Designing a minibinder against a clostridial TIR domain

The surface covered by this 80-residue minibinder consisted of an exposed strand of the target, the short helical stretch before it and the face of the helix after it. The target was a TIR domain-containing protein from an unclassified Clostridium, and its sequence here may be just one domain of that protein.

Target sequence: MIDIFLSYSSYDKFNINIMDDNLSPLSSKYNIWYYDQNSKITMEEVLEKLNYTDLFILVVSNYSLNSKYVQKEIDHAIQLTKEGQIRGLYSILIDKSIDISSDDRLPNYLKEKIFSVNSSVEISKIIEWIARDY

Starting binder sequence: MAEINDETAEFKISDSGEFIVRIYDSDGNLTVEFIVKPKTKEEVKKAKEWLVDFASSFGFDREEAEKELEKALEEAEEKQ

A model of the two together, with the target as the first chain:
Amino acid sequence: MIDIFLSYSSYDKFNINIMDDNLSPLSSKYNIWYYDQNSKITMEEVLEKLNYTDLFILVVSNYSLNSKYVQKEIDHAIQLTKEGQIRGLYSILIDKSIDISSDDRLPNYLKEKIFSVNSSVEISKIIEWIARDY
Amino acid sequence: MAEINDETAEFKISDSGEFIVRIYDSDGNLTVEFIVKPKTKEEVKKAKEWLVDFASSFGFDREEAEKELEKALEEAEEKQ
């Protein structure tokens, strides 16, 4: 069973609330981790989750690209990818106003495989599609 | 364009070499877009497989999707 780290900004929670309901059926097949803003988990503990991650998937919005916490997760995930620990890096764009190819807030490692969705409902289908190759 | 139940899949190769598949609903609204930017011959082969597999995951016929991707590749070559 592979470990999936889903990185997102808590400010996208309204757009992602449907995601919790849509991700629940996948938990029997995949270990999907994402930050619960009601938890008391520290950044050190979040970065420790990345050490056991197979797939890093970023939900891209202006909120996530401007988040210091998401940026720390991205930096750590890229280092782990270079070391061979993380096996895949993917971006799911939920904000159509962003041109990912030209946005320098996002490292090139996360510009290589991009999904763009019209609503957050499709995120669980995309995660399932990504994960079936691992 | 590949079609199923009035849904369509569109394949394109961008001017910058991006391999793109777009899924439209029955009303013509774009629902999902997948973009891969291959850098090597091996990555091009994988990108073709990924785009076709992605369309197939939405129920589109694989052989039809392969034909539509080849049409998009031919169109991109004609613009060179």
């Amino acid at each position: 069973m592979i470990d999936i780290f889903l990185s997102y900004s808590s400010y996208d929670k309204f757009n992602i609330n449907i995601m919790d309901d849509n991700l629940s059926p996948l938990s029997s097949k995949y270990n999907i981790w994402y930050y619960d803003q009601n938890s008391k988990i520290t950044m050190e503990e979040v970065l420790e989750k990345l050490n056991y991650t197979d797939l890093f998937i970023l939900v891209v919005s202006n909120y996530s690209l401007n988040s210091k916490y998401v940026q720390k997760e991205i930096d750590h995930a890229i280092q782990l990818t270079k070391e061979g620990q993380i096996r895949g890096l993917y971006s799911i764009l939920i904000d159509k106003s962003i041109d990912i190819s030209s946005d320098d807030r996002l490292p090139n490692y996360l510009k290589e495989k991009i999904f763009s969705v019209n609503s957050s409902v499709e995120i669980s289908k995309i995660i399932e599609w990504i994960a079936r190759d691992y | 364009m590949a079609e199923i139940n009035d849904e369509t899949a569109e394949f394109k190769i961008s001017d910058s070499g991006e391999f793109i598949v777009r899924i439209y609903d029955s009303d013509g609204n774009l629902t999902v877009e997948f973009i891969v930017k291959p850098k090597t011959k091996e990555e091009v082969k994988k990108a073709k497989e990924w785009l076709v597999d992605f369309a197939s995951s939405f129920g589109f016929d694989r052989e039809e999707a392969e034909k539509e991707l080849e049409k998009a590749l031919e169109e991109a070559e004609e613009k060179q």

Every structure and every change in binding described here came from a computer model's assessment of predicted interfaces, and none was measured.

In the starting design, the binder's third strand and the loop after it lay alongside the target's strand. Binder residues Thr31, Glu33, Ile35 and Lys37 made backbone-to-backbone hydrogen bonds with target residues Asn118, Ser116, Ile114 and Glu112, respectively. The binder's helix supplied Trp50, Phe54 and Phe58, which rested against neighbouring target side chains. Each round made one replacement in the running best, which at first was the starting design.

Round 1. Changing Val32 to Arg, in the binder's third strand, gave a poorer predicted binder. Valine had packed against the target's Glu122, and with arginine the model found no convincing way to dock the two proteins. An opposite charge near a glutamate can look attractive, but this position probably suited a compact, strand-favouring residue better than a long, flexible one.

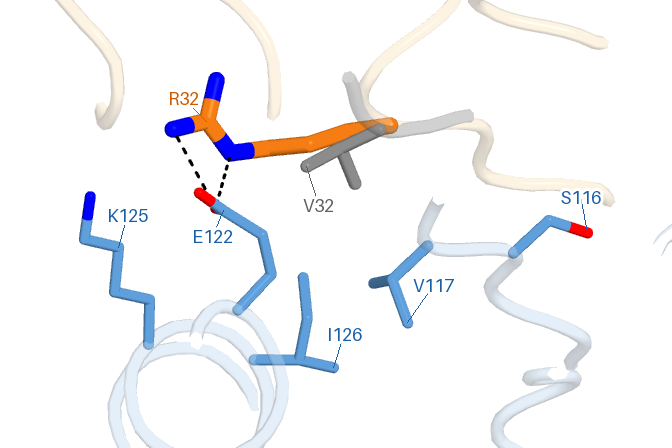
Val32 to Arg, with the old side chain in gray, the new one in orange and target residues, including Glu122, Lys125 and Ile126, in blue. Dashes in these pictures mark polar contacts in a single prediction; the text follows the consensus of the predictions, so the two can differ.

Round 2. Phe34 to Tyr, further along that strand, made the design a far poorer predicted binder. Phenylalanine had nestled against the target's Phe115 and Trp129, whereas the tyrosine variant had no reliable bound arrangement. Tyrosine adds only a hydroxyl, which suggests that this nonpolar site had no room or no hydrogen-bond partner for it.

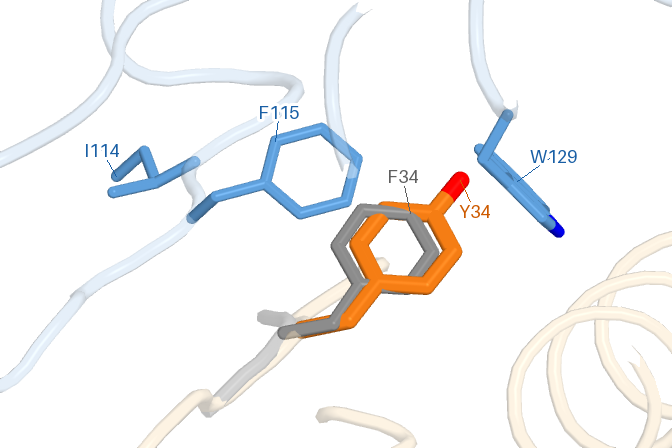
Phe34 to Tyr, shown with target residues Ile114, Phe115 and Trp129.

Round 3. In the binder's helix, Phe54 to Met produced a poorer predicted binder. Methionine touched the same target residues as the ring had, Phe115 and Trp129. Elsewhere, the binder's Val32 gained contact with target Ile126, while its Lys37 lost the backbone bond to Glu112. A slender, flexible chain may have filled the space less snugly, letting the interface shift.

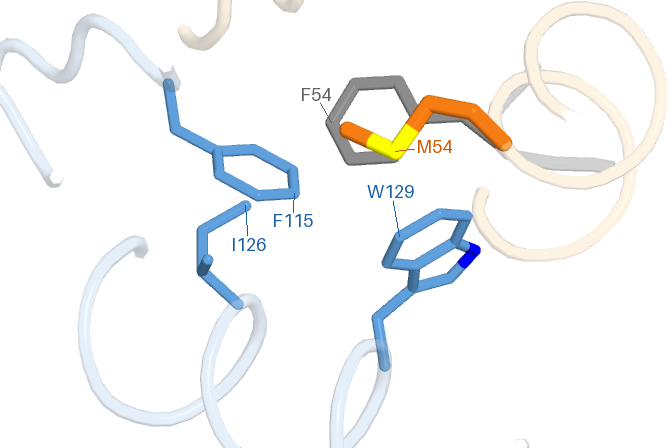
Phe54 to Met beside the target's Phe115, Ile126 and Trp129.

Round 4. A poorer predicted binder resulted from Ile35 to Ala, in the third strand. The backbone bond to target Ile114 survived and the binder's Leu30 gained one to Asn118, but the bond between Lys37 and target Glu112 disappeared. Branched residues such as isoleucine favour strands more than alanine does, so this side chain may have helped hold the backbone in shape for pairing.

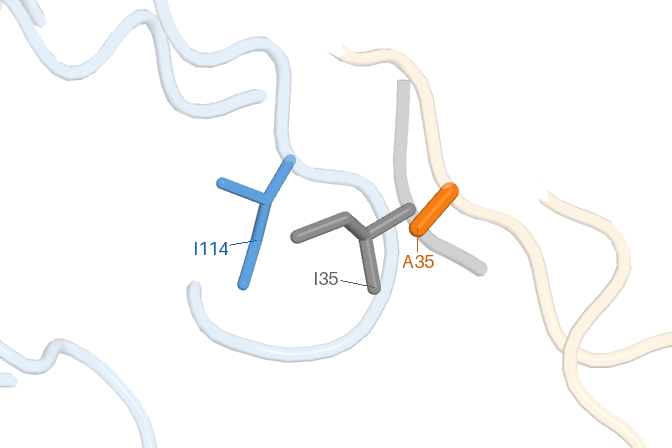
Ile35 to Ala, with the target's Ile114.

Round 5. With Val32 to Gly, the design became a far poorer predicted binder. The side chain that had met target Glu122 was gone, and the complex could not be modelled with confidence. Glycine leaves a gap and frees the backbone, which probably unsettled the pairing strand. Like the arginine result, this pointed to the value of valine's compact, branched shape.

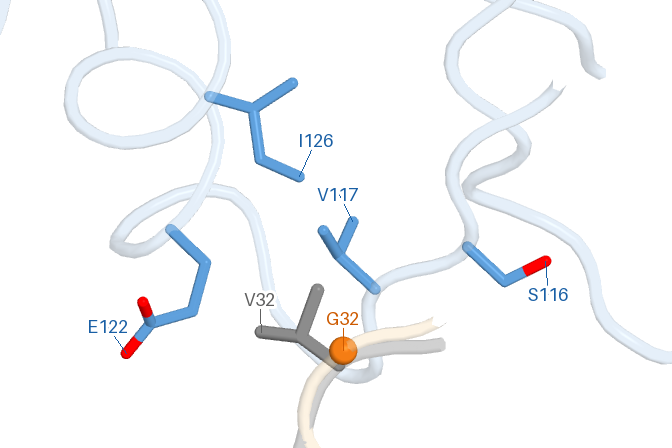
Val32 to Gly near target residues Ser116, Val117, Glu122 and Ile126.

Round 6. Ser57 to Ala, in the binder's helix, yielded a poorer predicted binder. Serine had grazed the target's Lys125, Trp129 and Arg132; alanine grazed only Trp129, although the binder's Val32 picked up contact with Ile126. A small polar group may have suited this partly charged rim, but such faint contacts offered little explanation.

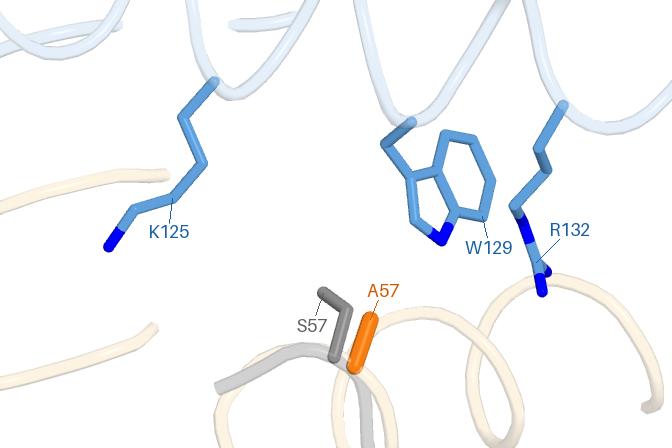
Ser57 to Ala, drawn with the target's Lys125, Trp129 and Arg132.

Round 7. The Phe34 to Trp variant was a poorer predicted binder. The larger ring still lay against target Phe115 and Trp129, but the binder's Lys37 lost its backbone bond to Glu112. The extra bulk may have nudged the end of the paired strands apart. Together with tyrosine, this suggested a site closely fitted to phenylalanine.

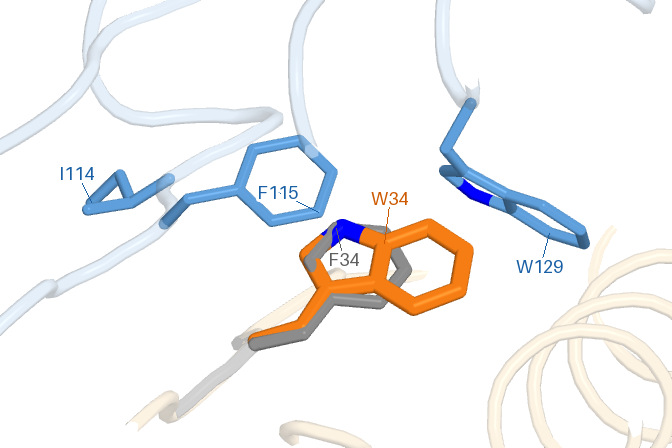
Phe34 to Trp among target residues Ile114, Phe115 and Trp129.

Round 8. Lys39 to Gln, in the loop after the third strand, left the design a poorer predicted binder. Lysine had formed a salt bridge with target Glu112, while neutral glutamine made no lasting contact. The binder's Lys37 also lost its backbone bond to that glutamate, and a new contact between Val32 and target Ile126 did not compensate. The charge pair probably helped secure this end of the interface.

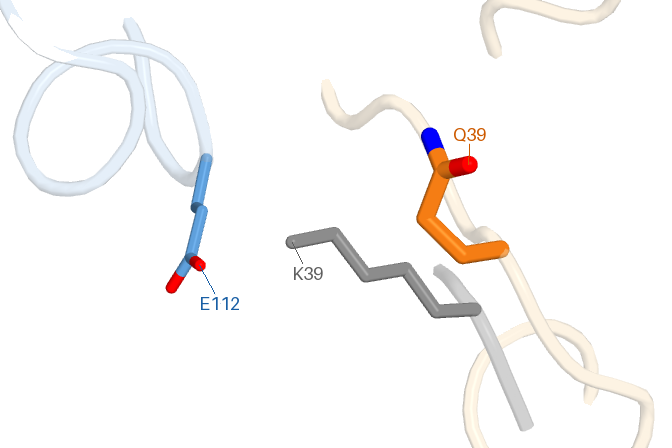
Lys39 to Gln opposite the target's Glu112.

Round 9. Lys39 to Leu also gave a poorer predicted binder. Leucine could not form the salt bridge to target Glu112, and no dependable docking emerged. With both a polar and a greasy substitute falling short, the positive charge was the likeliest thing missing.

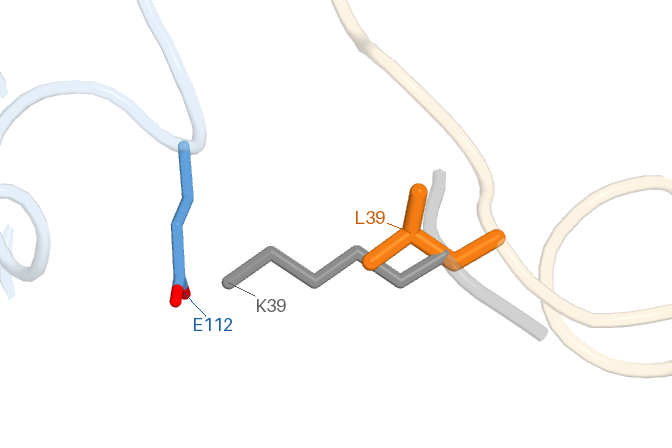
Lys39 to Leu, shown with target Glu112.

Round 10. Replacing Ser57 with Asn led to a poorer predicted binder. Asparagine pressed against target Trp129, where serine had only brushed that residue, Lys125 and Arg132. More contact was therefore no guarantee of improvement. Serine may have offered a mix of small size and polarity that neither alanine nor asparagine matched.

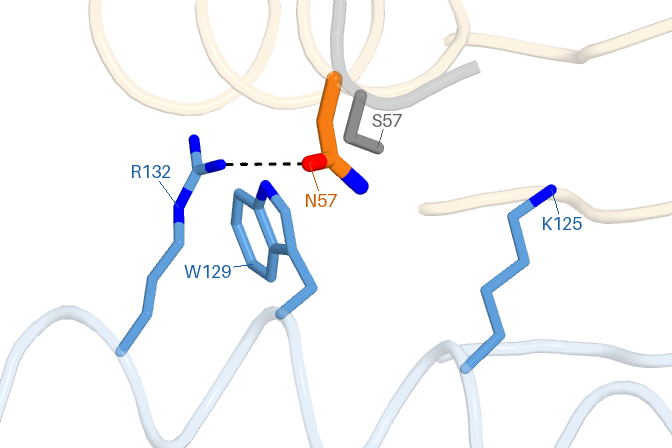
Ser57 to Asn alongside the target's Lys125, Trp129 and Arg132.

Round 11. Trp50 to Phe, in the binder's helix, made for a poorer predicted binder. Tryptophan had spanned target Lys113 and Trp129, whereas phenylalanine met Phe115 and Trp129. The binder's Asp53 and Ser57 now leaned on Trp129, and its Phe34 lost touch with it. The smaller ring seemed to rearrange the aromatic cluster without replacing the coverage of the broad indole.

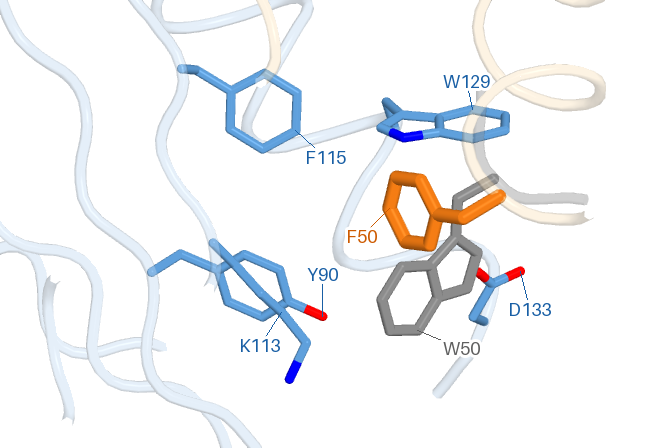
Trp50 to Phe, with target residues including Lys113, Phe115, Trp129 and Asp133.

Round 12. Asp53 to Ser, also in the helix, gave a better predicted binder. Aspartate had made only glancing contact with target Trp129 and Arg132, but serine formed a hydrogen bond to Trp129. A small, neutral hydroxyl probably sat more comfortably beside the large ring than a carboxylate, which is costly to shield from water. Ser53 was carried forward in the new running best.

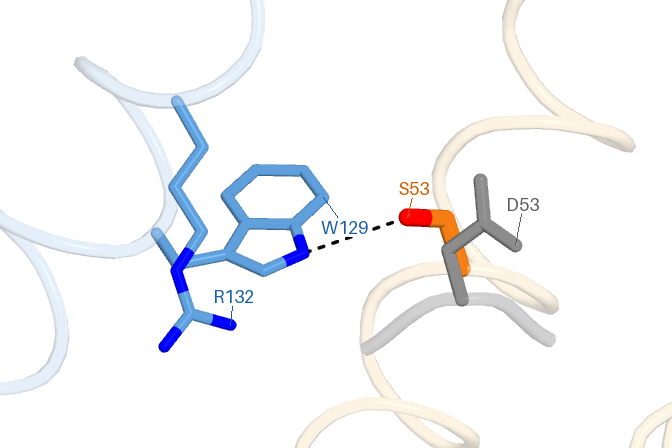
Asp53 to Ser next to the target's Trp129 and Arg132.

Round 13. A far poorer predicted binder came from Ile35 to Phe. Isoleucine had hydrogen-bonded through its backbone to target Ile114, and with phenylalanine the binder's placement became uncertain. Since both a smaller and a larger residue had done worse, isoleucine's size and branching probably supported the strand's geometry.

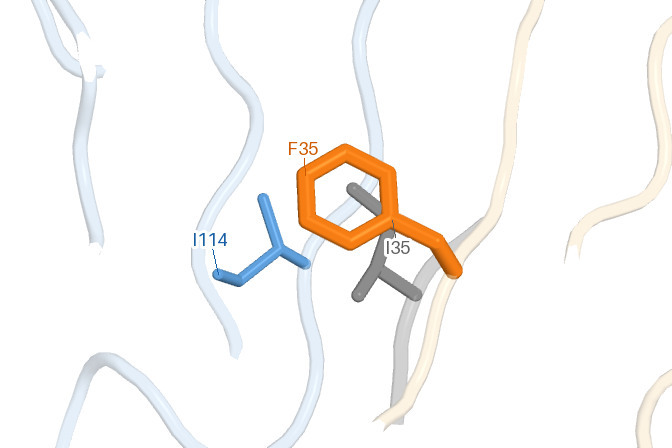
Ile35 to Phe, drawn beside target Ile114.

Round 14. Glu18 to Arg, in the binder's second strand, produced a better predicted binder. Both side chains only skimmed target Ser101, so the contacts in this round did not explain the gain. Reversing the charge may have suited nearby acidic groups on the target. Arg18 joined Ser53 in the running best.

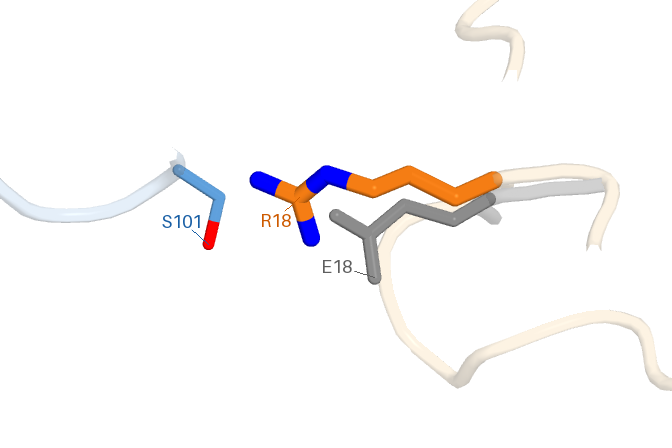
Glu18 to Arg near the target's Ser101.

Round 15. After Phe54 to Lys, the design was a far poorer predicted binder. The ring's packing against target Phe115 and Trp129 gave way to a complex the model could not confidently assemble. Burying a charge among aromatic side chains is expensive, which would explain why lysine cost so much more than nonpolar methionine had.

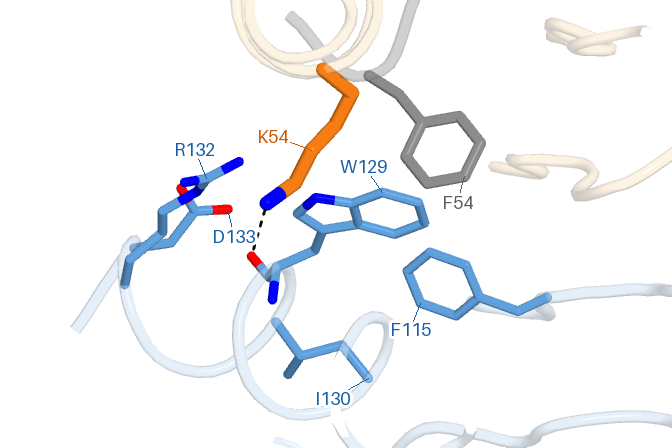
Phe54 to Lys, with target residues including Phe115, Trp129 and Ile130.

Round 16. Leu30 to Trp, in the loop before the third strand, gave neither a better nor a poorer predicted binder to any clear degree. Leucine had scarcely reached target Lys96 and Asn118. Tryptophan lay against both, as well as Ser116 and Val117, and made a backbone hydrogen bond to Asn118. However, the binder's Lys37 lost its bond to Glu112, so gains at one end of the strand may have been offset at the other. The running best kept leucine.

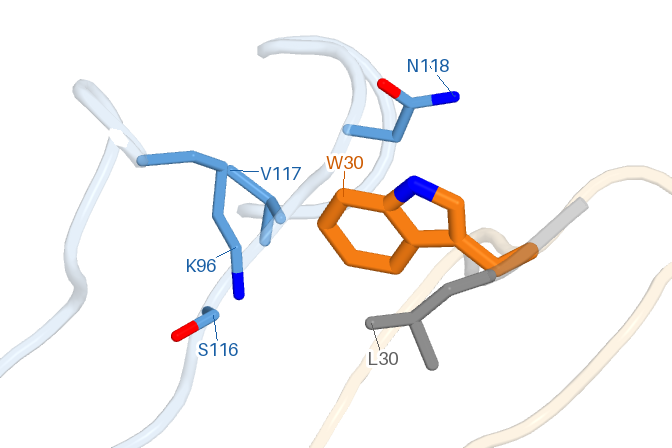
Leu30 to Trp among the target's Lys96, Ser116, Val117 and Asn118.

Round 17. Phe34 to Tyr, now tried alongside Arg18 and Ser53, again gave a far poorer predicted binder. This time the complex could be modelled, and tyrosine packed against target Phe115 and Trp129 just as phenylalanine had. The unchanged partners did not account for the drop, leaving a poorly accommodated hydroxyl as the likely cause.

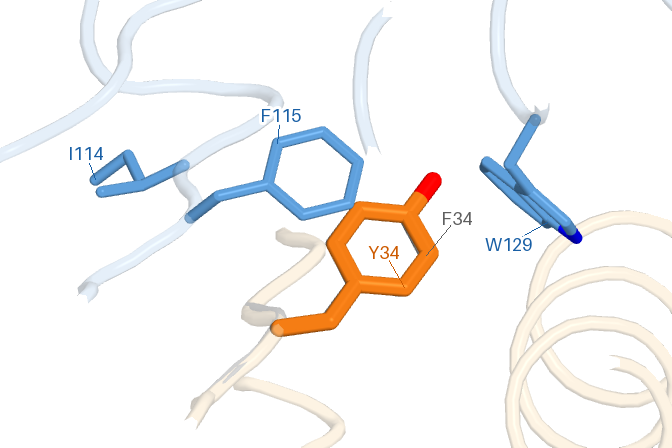
Phe34 to Tyr with the target's Ile114, Phe115 and Trp129.

Round 18. Phe58 to Tyr, in the binder's helix, made the design a better predicted binder. The ring kept its contact with target Lys125 and now also packed against and hydrogen-bonded to Glu122, while the binder's Val32 lost contact with that glutamate. Here the added hydroxyl found a partner, which probably explains why the same replacement fared so differently at position 34. Tyr58 was kept in the running best.

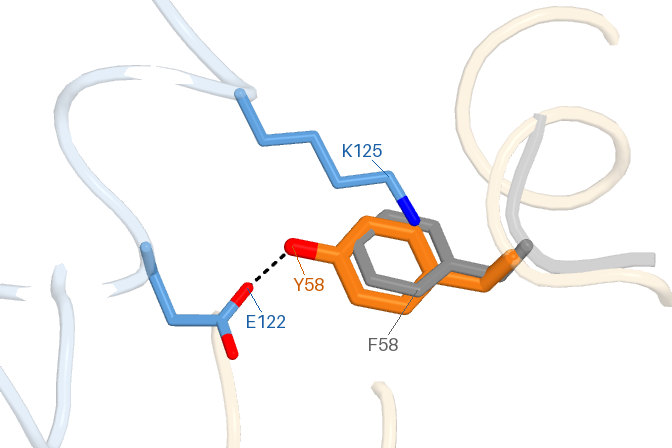
Phe58 to Tyr beside target residues Glu122 and Lys125.

Round 19. Phe54 to Leu yielded about as good a predicted binder as the running best. Phenylalanine by now touched target Phe115, Ile126 and Trp129. Leucine gave up Ile126, while the binder's Phe34 gained contacts with Lys113 and Ile114. The site appeared to need well-shaped nonpolar bulk more than an aromatic ring, although leucine and methionine were tested in different backgrounds. Phe54 stayed.

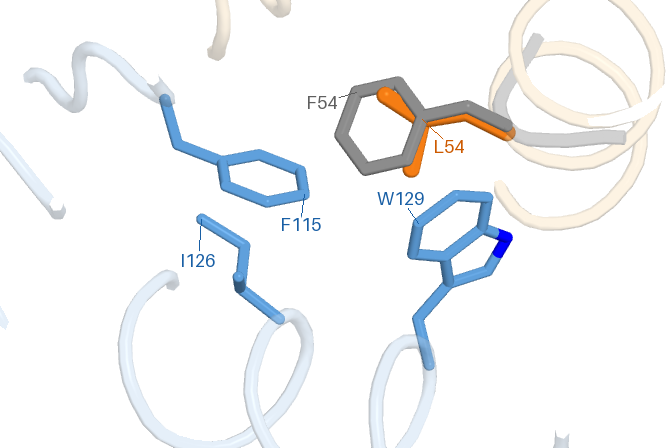
Phe54 to Leu, shown with the target's Phe115, Ile126 and Trp129.

The best design overall combined Asp53 to Ser, Glu18 to Arg and Phe58 to Tyr. It was a far better predicted binder than the starting design, and its interface was modelled with confidence.

Final binder sequence: MAEINDETAEFKISDSGRFIVRIYDSDGNLTVEFIVKPKTKEEVKKAKEWLVSFASSYGFDREEAEKELEKALEEAEEKQ

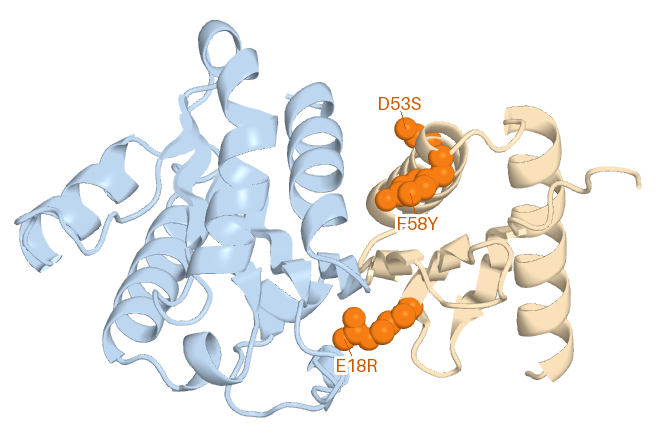
The whole final complex, with the target in pale blue, the binder in pale orange and the side chains that differ from the start as orange spheres.

In this final model, the original strand pairing and salt bridge were intact. The binder's Arg18 hydrogen-bonded to the backbone of target Lys111, a possible clue to its benefit. The binder's Trp50 also made a hydrogen bond to target Asp133, and its Ser57 made a backbone hydrogen bond to Lys125.

For this target, the predictions favoured a binder strand paired with the stretch from Glu112 to Asn118, supported by branched residues at binder positions 32 and 35. Over the target's Phe115 and Trp129, they favoured a nonpolar cluster: phenylalanine at 34, tryptophan at 50, and phenylalanine or leucine at 54. Around that core, they preferred lysine at 39 for target Glu112, arginine at 18, small serines at 53 and 57, and tyrosine at 58 to reach target Glu122. They weighed against a hydroxyl or a larger ring at 34, a smaller ring at 50, a flexible or charged chain at 54, loss of the charge at 39, and marked changes in size at 32 or 35.